Mutating a minibinder against Salmonella DNA polymerase III subunit delta'

The target is Salmonella DNA polymerase III subunit delta', possibly a single domain of it: MKWYPWLRPAYEKLVESYQAGRGHHALLIQALPGMGDEALCYALSRYLLCQQPEGHKSCGHCRGCQLMQAGTHPDYYTLTPDKGKSSLGVDAVREVSEKLYEHSRLGGAKVVWIADAALLTDAAANALLKTLEEPPEQTWFFLASPEPARLLATLRSRCRLHHLAPPSESYAMSWLPREVTASQEALLTALRLNAGRPAPRWRCCSLNVGRSVRRCVRR

The starting binder is: GMSQEEILKMVDKFDFNLGMIFLNILKRKIKSRKFSPSEKEFYFEVLEKLAPKVGKKNVREAMEELERN

Structure prediction before any mutation:
């Protein structure tokens, strides 16, 4: 997954809120296409699941970071539709909710990522409400939707809305010309690191047990 | 700042994500103020160069708003 410079102000502000103990347990990200909501939420999840964070960043080398990089972190839950399904049903939500009330496998945070909250059926969204109202300790939810107003009001009311807005023109022009040049260099580096695969995009996959509960892997 | 020629050259090098960021900045500008005829001509050219980067559907709203500007 590629990191973009315009995500840094939002990332730092949110991490600072977590460090100060003021971070909301359920964040609803509103973002236009291409703004990088998935990359932002992955970076936040990396921070929260890191066992020894360094300043605003995950350390990159602890067991939690290694498991996130491998896409096998047992305390990182993704909710996406099952293969061949277009919606996210109540059974998947209930399975994740049950695990959230258990002790974390690494002894720290638990994170739930819902890449498109609009895919939740009404029953699935309603099944989340109790956990969103009274979350287990160290449990964090990241939901994304380009149009939060179309979600159930009861779901929205239990989340803190974060609008990931396009940067100001002056801010963007401070880095866009350099990023065009750096993007070519970064692409060449990524191709060597990715052994001939396309530039990474996030994929979410289960631990191959045929459940709708998934743990994300980097593609 | 950058000249119009320099902006057009930069846009030619955008990937999808940089193109979408620039498109959304431009959409905000179009909504915030009125452009001269020469500015509209320039930004139509920018939108035409963005279309292969971000897809024609993503630039369509901006082109319509620029026409009305």
């Amino acid at each position: 997954m590629k990191w973009y410079p315009w995500l840094r102000p939002a990332y730092e502000k949110l991490v600072e809120s977590y460090q100060a103990g003021r971070g909301h347990h359920a964040l609803l990200i509103q973002a236009l296409p291409g703004m990088g909501d998935e990359a932002l939420c992955y970076a936040l999840s990396r921070y929260l699941l890191c066992q020894q964070p360094e300043g605003h960043k995950s350390c990159g080398h602890c067991r939690g970071c290694q498991l996130m990089q491998a896409g096998t972190h047992p305390d990182y839950y993704t909710l996406t539709p099952d293969k061949g399904k277009s919606s996210l049903g109540v059974d998947a939500v209930r399975e994740v909710s049950e695990k959230l009330y258990e002790h974390s496998r690494l002894g720290g945070a638990k994170v739930v990522w819902i890449a498109d909250a609009a895919l939740l059926t009404d029953a699935a969204a309603n099944a989340l409400l109790k956990t969103l109202e009274e979350p287990p300790e160290q449990t964090w939810f990241f939901l994304a939707s380009p149009e939060p107003a179309r979600l159930l009001a009861t779901l929205r009311s239990r989340c803190r809305l974060h609008h990931l807005a396009p940067p100001s023109e002056s801010y963007a022009m401070s880095w866009l010309p350099r990023e065009v040049t750096a993007s070519q260099e970064a692409l060449l580096t990524a191709l060597r690191l990715n052994a001939g695969r396309p530039a990474p995009r996030w994929r979410c996959c289960s631990l191959n047990v045929g459940r709708s509960v998934r743990r994300c892997v980097r593609r | 700042g950058m000249s119009q020629e320099e902006i057009l050259k930069m846009v030619d090098k955008f990937d999808f994500n940089l193109g979408m960021i620039f498109l959304n900045i431009l959409k905000r500008k179009i909504k915030s103020r009125k452009f001269s005829p020469s500015e509209k001509e320039f930004y139509f050219e920018v939108l035409e160069k963005l279309a292969p980067k971000v897809g024609k559907k993503n630039v369509r709203e901006a082109m319509e708003e620029l026409e009305r500007n």

All structures and mutation effects here are computed predictions rather than measurements.

Round one changes the binder's phenylalanine 14 to methionine and asparagine 24 to isoleucine. Phe14 rests against the target's Leu176 and Val180, and Asn24 against its Pro166. Benchmarked against the starting design, the variant ranks about equally for predicted binding. In a shifted pose, Met14 keeps only Val180, while Ile24 still meets Pro166. Neither mutation is kept.

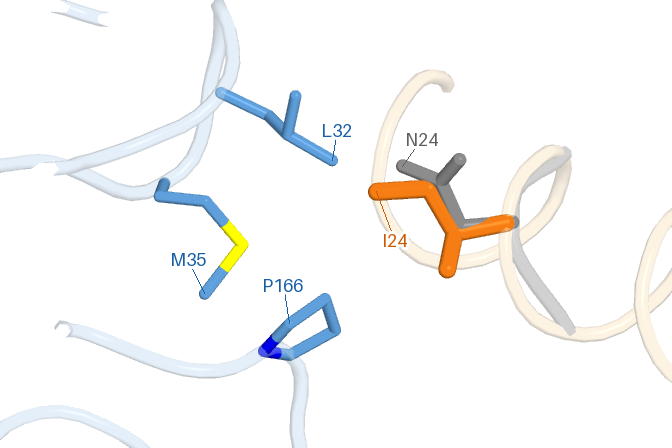
Asparagine 24 (gray, overlaid on the new pose) to isoleucine (orange), with target Leu32, Met35 and Pro166 in blue. Throughout, dashed lines are the polar contacts of just the one model drawn; the discussion ignores those that don't recur across predictions.

Round two changes methionine 10 to glutamine and phenylalanine 16 to methionine. Met10 lies against the target's Met173, Leu176 and Pro177, while Phe16 grazes its Gly34. This variant's predicted binding is far weaker than the starting design's, and it cannot be placed reliably. Polar glutamine may suit that greasy patch poorly, though either mutation could be responsible.

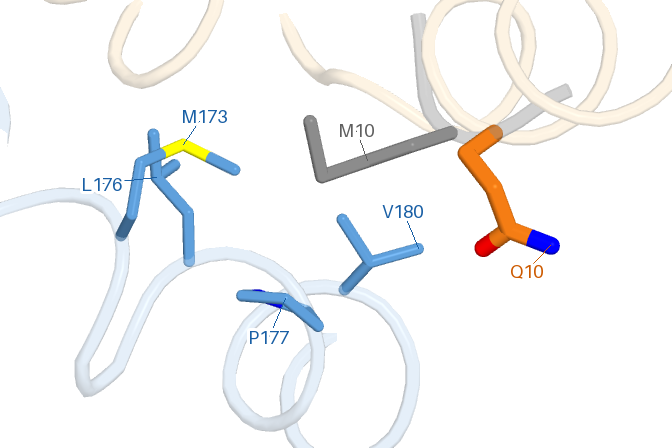
Methionine 10 to glutamine, overlaid on the earlier pose near target Met173, Leu176 and Pro177.

Round three pairs phenylalanine 14 to methionine, beside target Leu176 and Val180, with asparagine 58 to tyrosine, where there is no consistent contact. Swap these in and the binder is predicted to bind more strongly. The pose shifts: Met14 keeps Leu176, and binder Leu18 and Ile21 gain target Trp175 and Tyr4 respectively, though polar bonds to target Lys2 and Tyr4 disappear. Tyr58 finds no lasting partner, so the benefit may come from repacking. Both mutations carry forward.

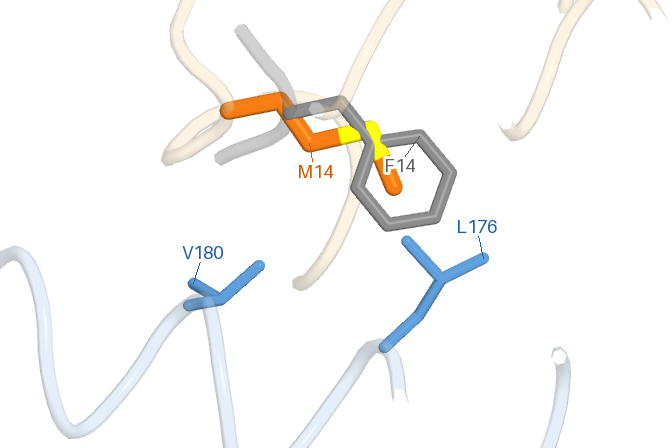
Phenylalanine 14 to methionine, with target Leu176 and Val180.

Round four changes leucine 18, nestled against target Trp175, Leu176, Glu179 and Val180, to isoleucine. I'd call this a predicted loss against the best design so far. Ile18 reaches target Trp6 but gives up Trp175 and Val180 as the pose shifts. Isoleucine branches closer to the backbone, which may fit this spot less well.

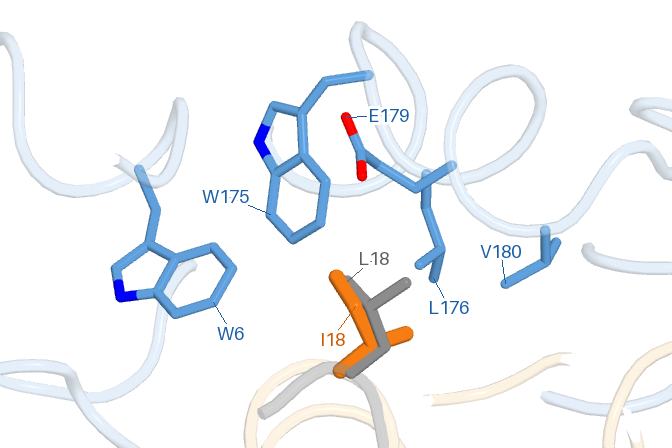
Leucine 18 to isoleucine, overlaid in the new pose near target Trp6, Leu176 and Glu179.

Round five changes aspartate 15 to phenylalanine and leucine 18 to histidine. Asp15 now has no regular partner, while Leu18 lies along the target helix from Trp175 to Val180. Compared with the best design so far, the variant ranks higher for predicted binding. Phe15 meets target Ser183 and Leu187, and His18 keeps Val180 while hydrogen bonding to Ser183. Binder Lys13 and Asn17 also gain hydrogen bonds, to target Gln184 and Tyr4 respectively. Reaching farther along the helix may explain the gain, and both mutations stay.

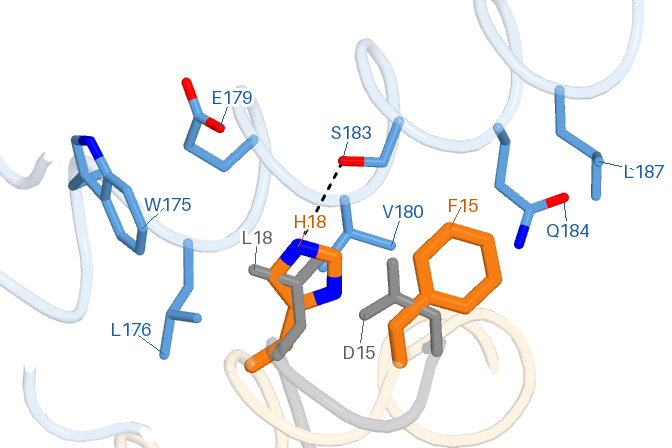
Aspartate 15 to phenylalanine and leucine 18 to histidine, with target Val180, Ser183 and Leu187.

Round six changes phenylalanine 22, which covers target Met173 and Leu176, to leucine. Binding here is modelled as weaker than that of the best design so far. Leu22 only brushes those residues, suggesting that the larger ring is needed to span the gap.

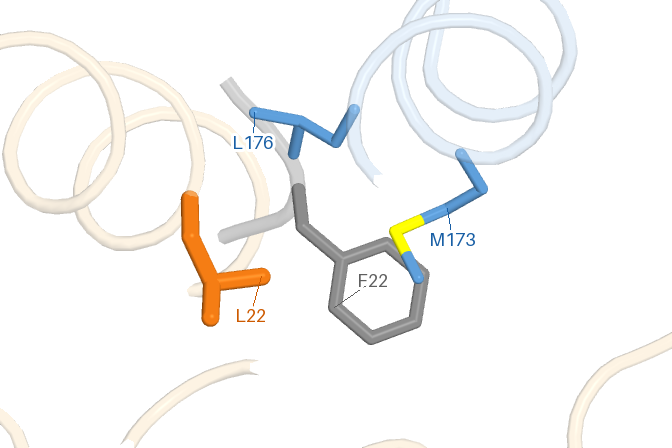
Phenylalanine 22 to leucine, with target Met173 and Leu176.

Round seven changes histidine 18 to leucine and isoleucine 25 to valine. His18 contacts the target's Val180 and Ser183, and Ile25 its Glu169 and Ala172. Make these swaps and predicted binding ends up much like that of the best design so far, which stays. Leu18 recovers its broad packing without the hydrogen bond, while the shorter Val25 hardly reaches its neighbors. Gains and losses may cancel.

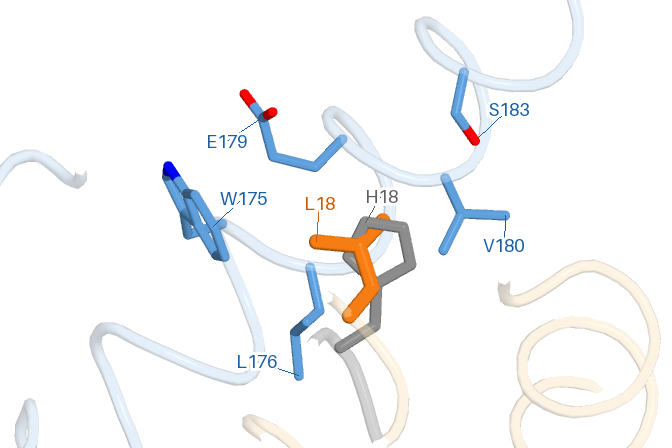
Histidine 18 to leucine, with target Trp175, Val180 and Ser183.

Round eight changes isoleucine 25 to tyrosine and arginine 28 to threonine. Ile25 sits against target Glu169 and Ala172, and Arg28 hydrogen bonds to the target backbone at Pro167. I'd call the pair a large loss for predicted binding. Tyr25 touches target Glu169 and Met173, while Thr28 loses contact. The bulky ring, the missing hydrogen bond or both could be at fault.

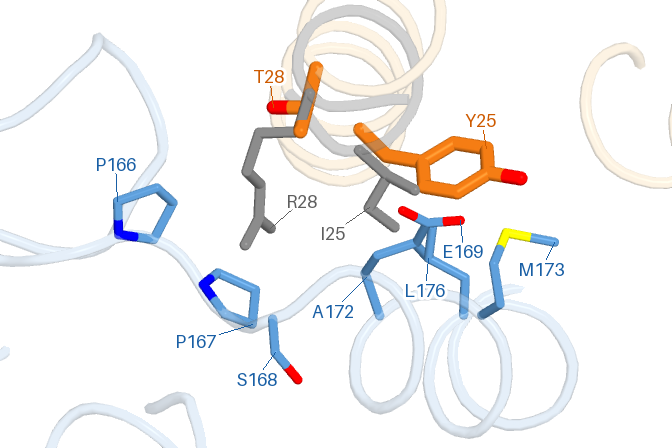
Isoleucine 25 to tyrosine and arginine 28 to threonine, with target Pro167, Glu169 and Met173.

Round nine changes isoleucine 21 to phenylalanine and asparagine 24 to isoleucine. Ile21 sits among target Tyr4, Trp6, Met35, Trp175 and Leu176, and Asn24 touches Met35. Set against the best design so far, the variant ranks far lower for predicted binding, with no dependable pose. Since Ile24 is tolerated in round one's pairing, an oversized ring at 21 is the likelier cause.

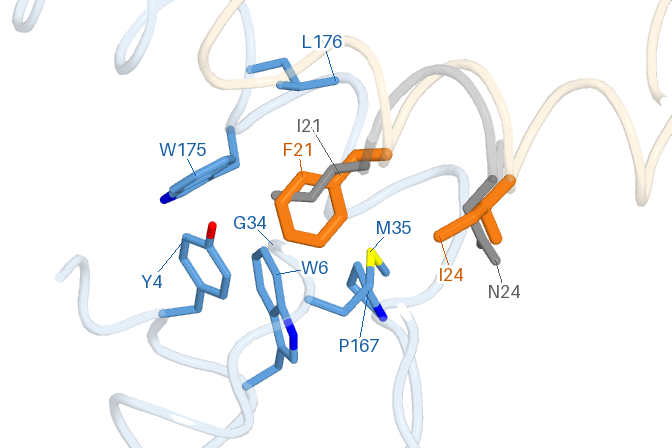
Isoleucine 21 to phenylalanine and asparagine 24 to isoleucine, overlaid on the earlier pose near target Trp6 and Met35.

Round ten changes methionine 10 to serine and isoleucine 21 to valine. Met10 covers target Leu176, Pro177 and Val180, while Ile21 occupies the hydrophobic cluster just described. The variant's computed binding is far weaker than that of the best design so far, and its placement is uncertain. Both mutations remove nonpolar bulk, plausibly leaving the interface underfilled.

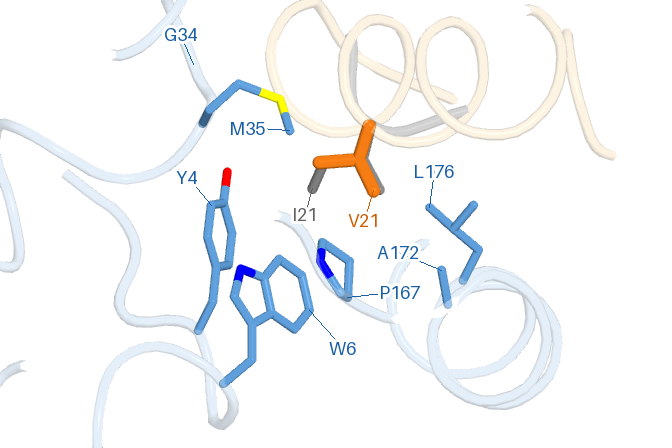
Isoleucine 21 to valine, overlaid on the earlier pose near target Tyr4, Trp6 and Met35.

Round eleven changes lysine 13 to tyrosine and phenylalanine 16 to histidine. Lys13 leans on target Gln184 and bonds to it through the binder backbone, while Phe16 rests on target Pro33. Put these in and the binder is expected to be far weaker. No reliable pose emerges to explain why, though a more polar ring may suit the proline less well.

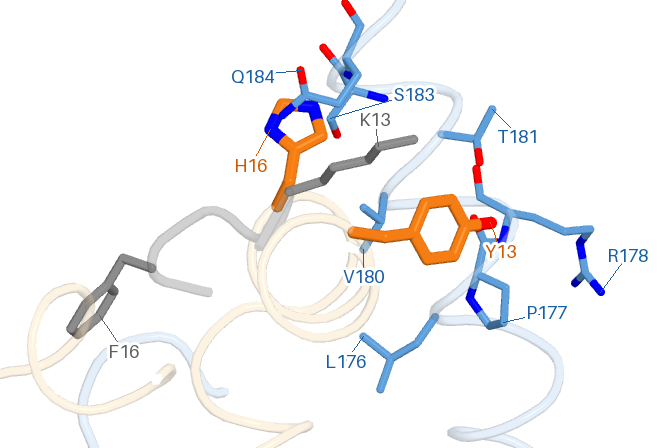
Lysine 13 to tyrosine and phenylalanine 16 to histidine, overlaid on the earlier pose near target Val180 and Gln184.

Round twelve changes methionine 14 to leucine and histidine 18 to leucine. Met14 touches the target's Leu176, and His18 its Val180 and Ser183. I'd judge this a setback for predicted binding. Leu18 packs broadly again, but Leu14 merely skims Val180, and the bond to target Gln184 disappears. Round seven tolerates Leu18, so suspicion falls on losing methionine's flexible reach.

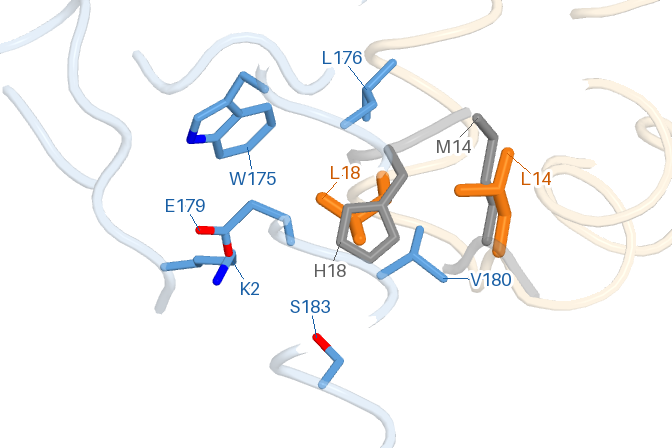
Methionine 14 and histidine 18 to leucine, with target Leu176, Val180 and Ser183.

Round thirteen changes histidine 18, beside target Val180 and Ser183, to aspartate, and isoleucine 21, in the cluster around target Trp6, to glutamate. Benchmarked against the best design so far, the variant ranks far lower for predicted binding and has no trustworthy pose. Burying charge is costly, and Asp18 might also repel target Glu179.

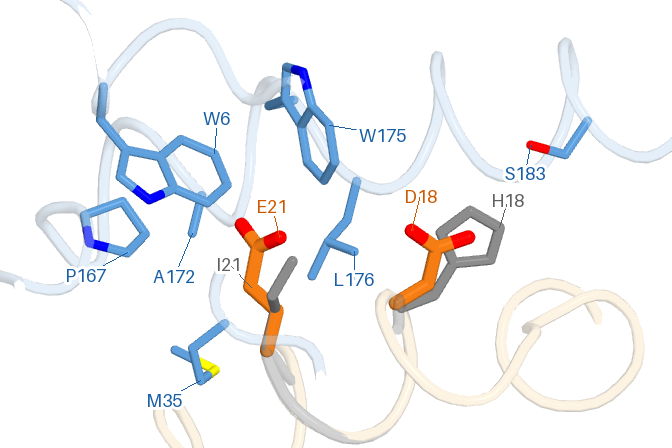
Histidine 18 to aspartate and isoleucine 21 to glutamate, overlaid on the earlier pose near target Trp6, Trp175 and Ser183.

Round fourteen changes isoleucine 25 to valine and lysine 29 to histidine. Ile25 touches target Glu169 and Ala172, and Lys29 forms a salt bridge with Glu169. Predicted binding is on par with the best design so far, which stays. Val25 meets target Glu169 and Met173, and His29 hydrogen bonds to Glu169, perhaps standing in for the salt bridge.

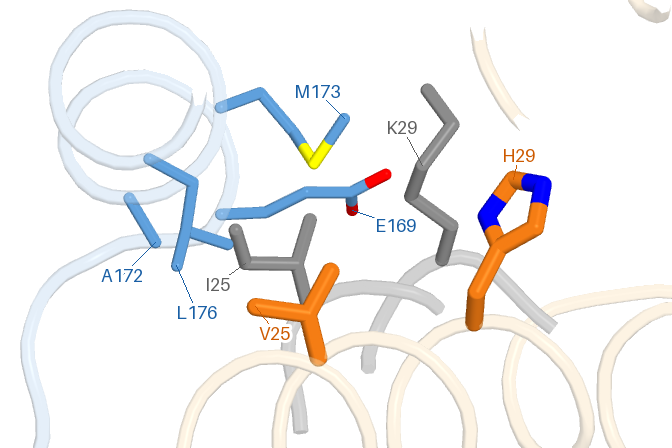
Isoleucine 25 to valine and lysine 29 to histidine, with target Glu169, Ala172 and Met173.

Round fifteen changes asparagine 24, which touches target Met35, to glutamine. Swap it in and the design ends up a stronger binder in the prediction. Gln24 contacts target Leu32, Met35 and Pro166, and binder Arg28 adds a hydrogen bond to Pro166's backbone. The extra methylene probably supplies the reach to span these two target loops. The mutation carries forward.

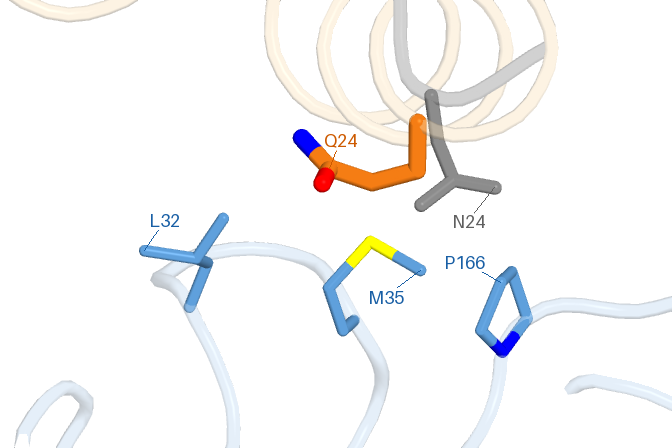
Asparagine 24 to glutamine, with target Leu32, Met35 and Pro166.

Round sixteen changes lysine 27, which has no persistent target contact, to arginine. I'd call this neutral for predicted binding, and it is not kept. Arg27 retains the charge and likewise finds no partner, so the interface probably changes little.

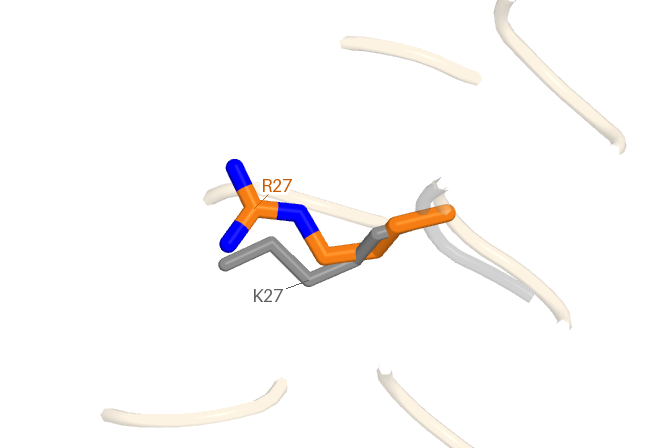
Lysine 27 to arginine, with no target residue close enough to draw.

Round seventeen changes lysine 13 to phenylalanine and isoleucine 25 to alanine. Lys13 engages the target's Gln184, and Ile25 its Glu169 and Ala172. Next to the best design so far, the variant ranks far lower for predicted binding. The binder adopts a different pose in which neither new residue holds a contact, perhaps because two separate footholds are weakened together.

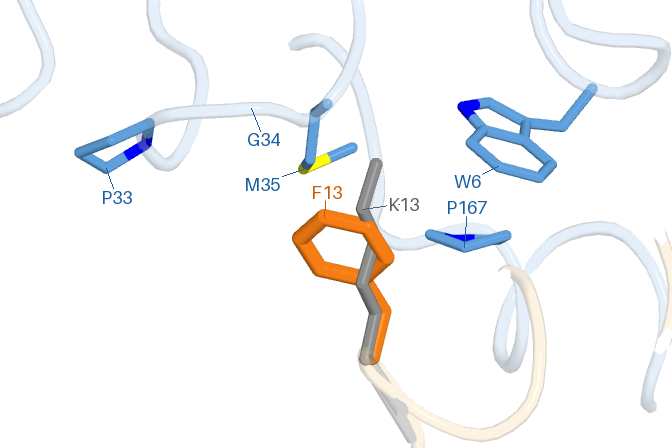
Lysine 13 to phenylalanine, overlaid in the new pose near target Trp6, Pro33 and Met35.

Round eighteen changes arginine 28 to glutamine and phenylalanine 44 to arginine. Arg28 bonds to the target backbone at Pro166 and Pro167, while Phe44 makes no sustained contact. With these swaps, predicted binding roughly matches the best design so far, which stays. Gln28 just grazes the prolines and Arg44 finds no partner. The contacts don't explain why losing the hydrogen bonds costs so little.

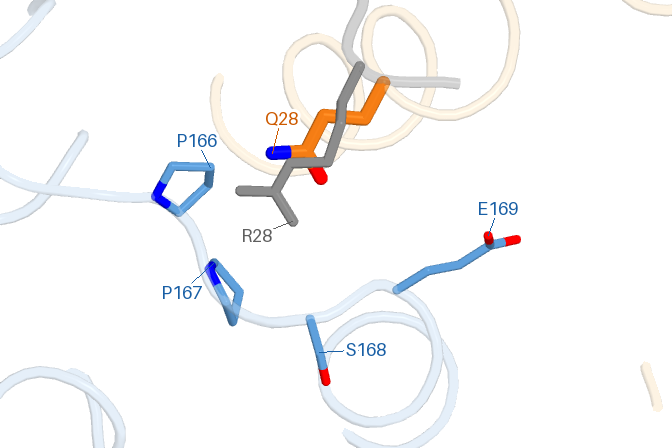
Arginine 28 to glutamine, with target Pro166 and Pro167.

The best design overall carries Met14, Phe15, His18, Gln24 and Tyr58, and is predicted to bind far better than the start, with a confidently modelled interface: GMSQEEILKMVDKMFFNHGMIFLQILKRKIKSRKFSPSEKEFYFEVLEKLAPKVGKKYVREAMEELERN

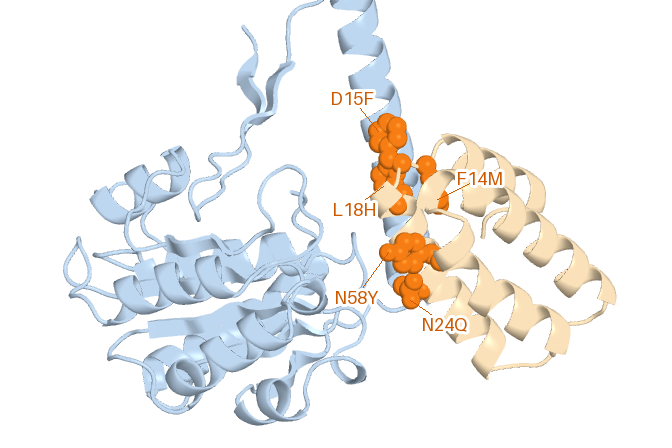
The final complex, with the target pale blue, the binder pale orange and mutated side chains as orange spheres.

The predictions favor a closely fitted hydrophobic center. Binder Ile21 sits among target Tyr4, Trp6, Met35 and Trp175, Phe22 covers target Met173 and Leu176, and flexible methionines at binder positions 10 and 14 also meet Leu176. Alongside these, the favored pair Phe15 and His18 lies against target Glu179, Val180 and Ser183.

Around that center, they favor polar side chains with enough reach, most clearly Gln24 against target Leu32, Met35 and Pro166. The binder's Lys13 backbone and Asn17 bond to target Gln184 and Tyr4 respectively. Near target Glu169, isoleucine or valine serves at binder position 25, and a hydrogen bond donor at 29.

The predictions argue against isoleucine at binder position 18 and leucine at 22. Less certainly, because the mutations come in pairs, they also discourage resizing or charging position 21, an acid at 18, polar residues at 10, aromatics at 13, leucine at 14, replacing Phe16, and very large or very small side chains at 25.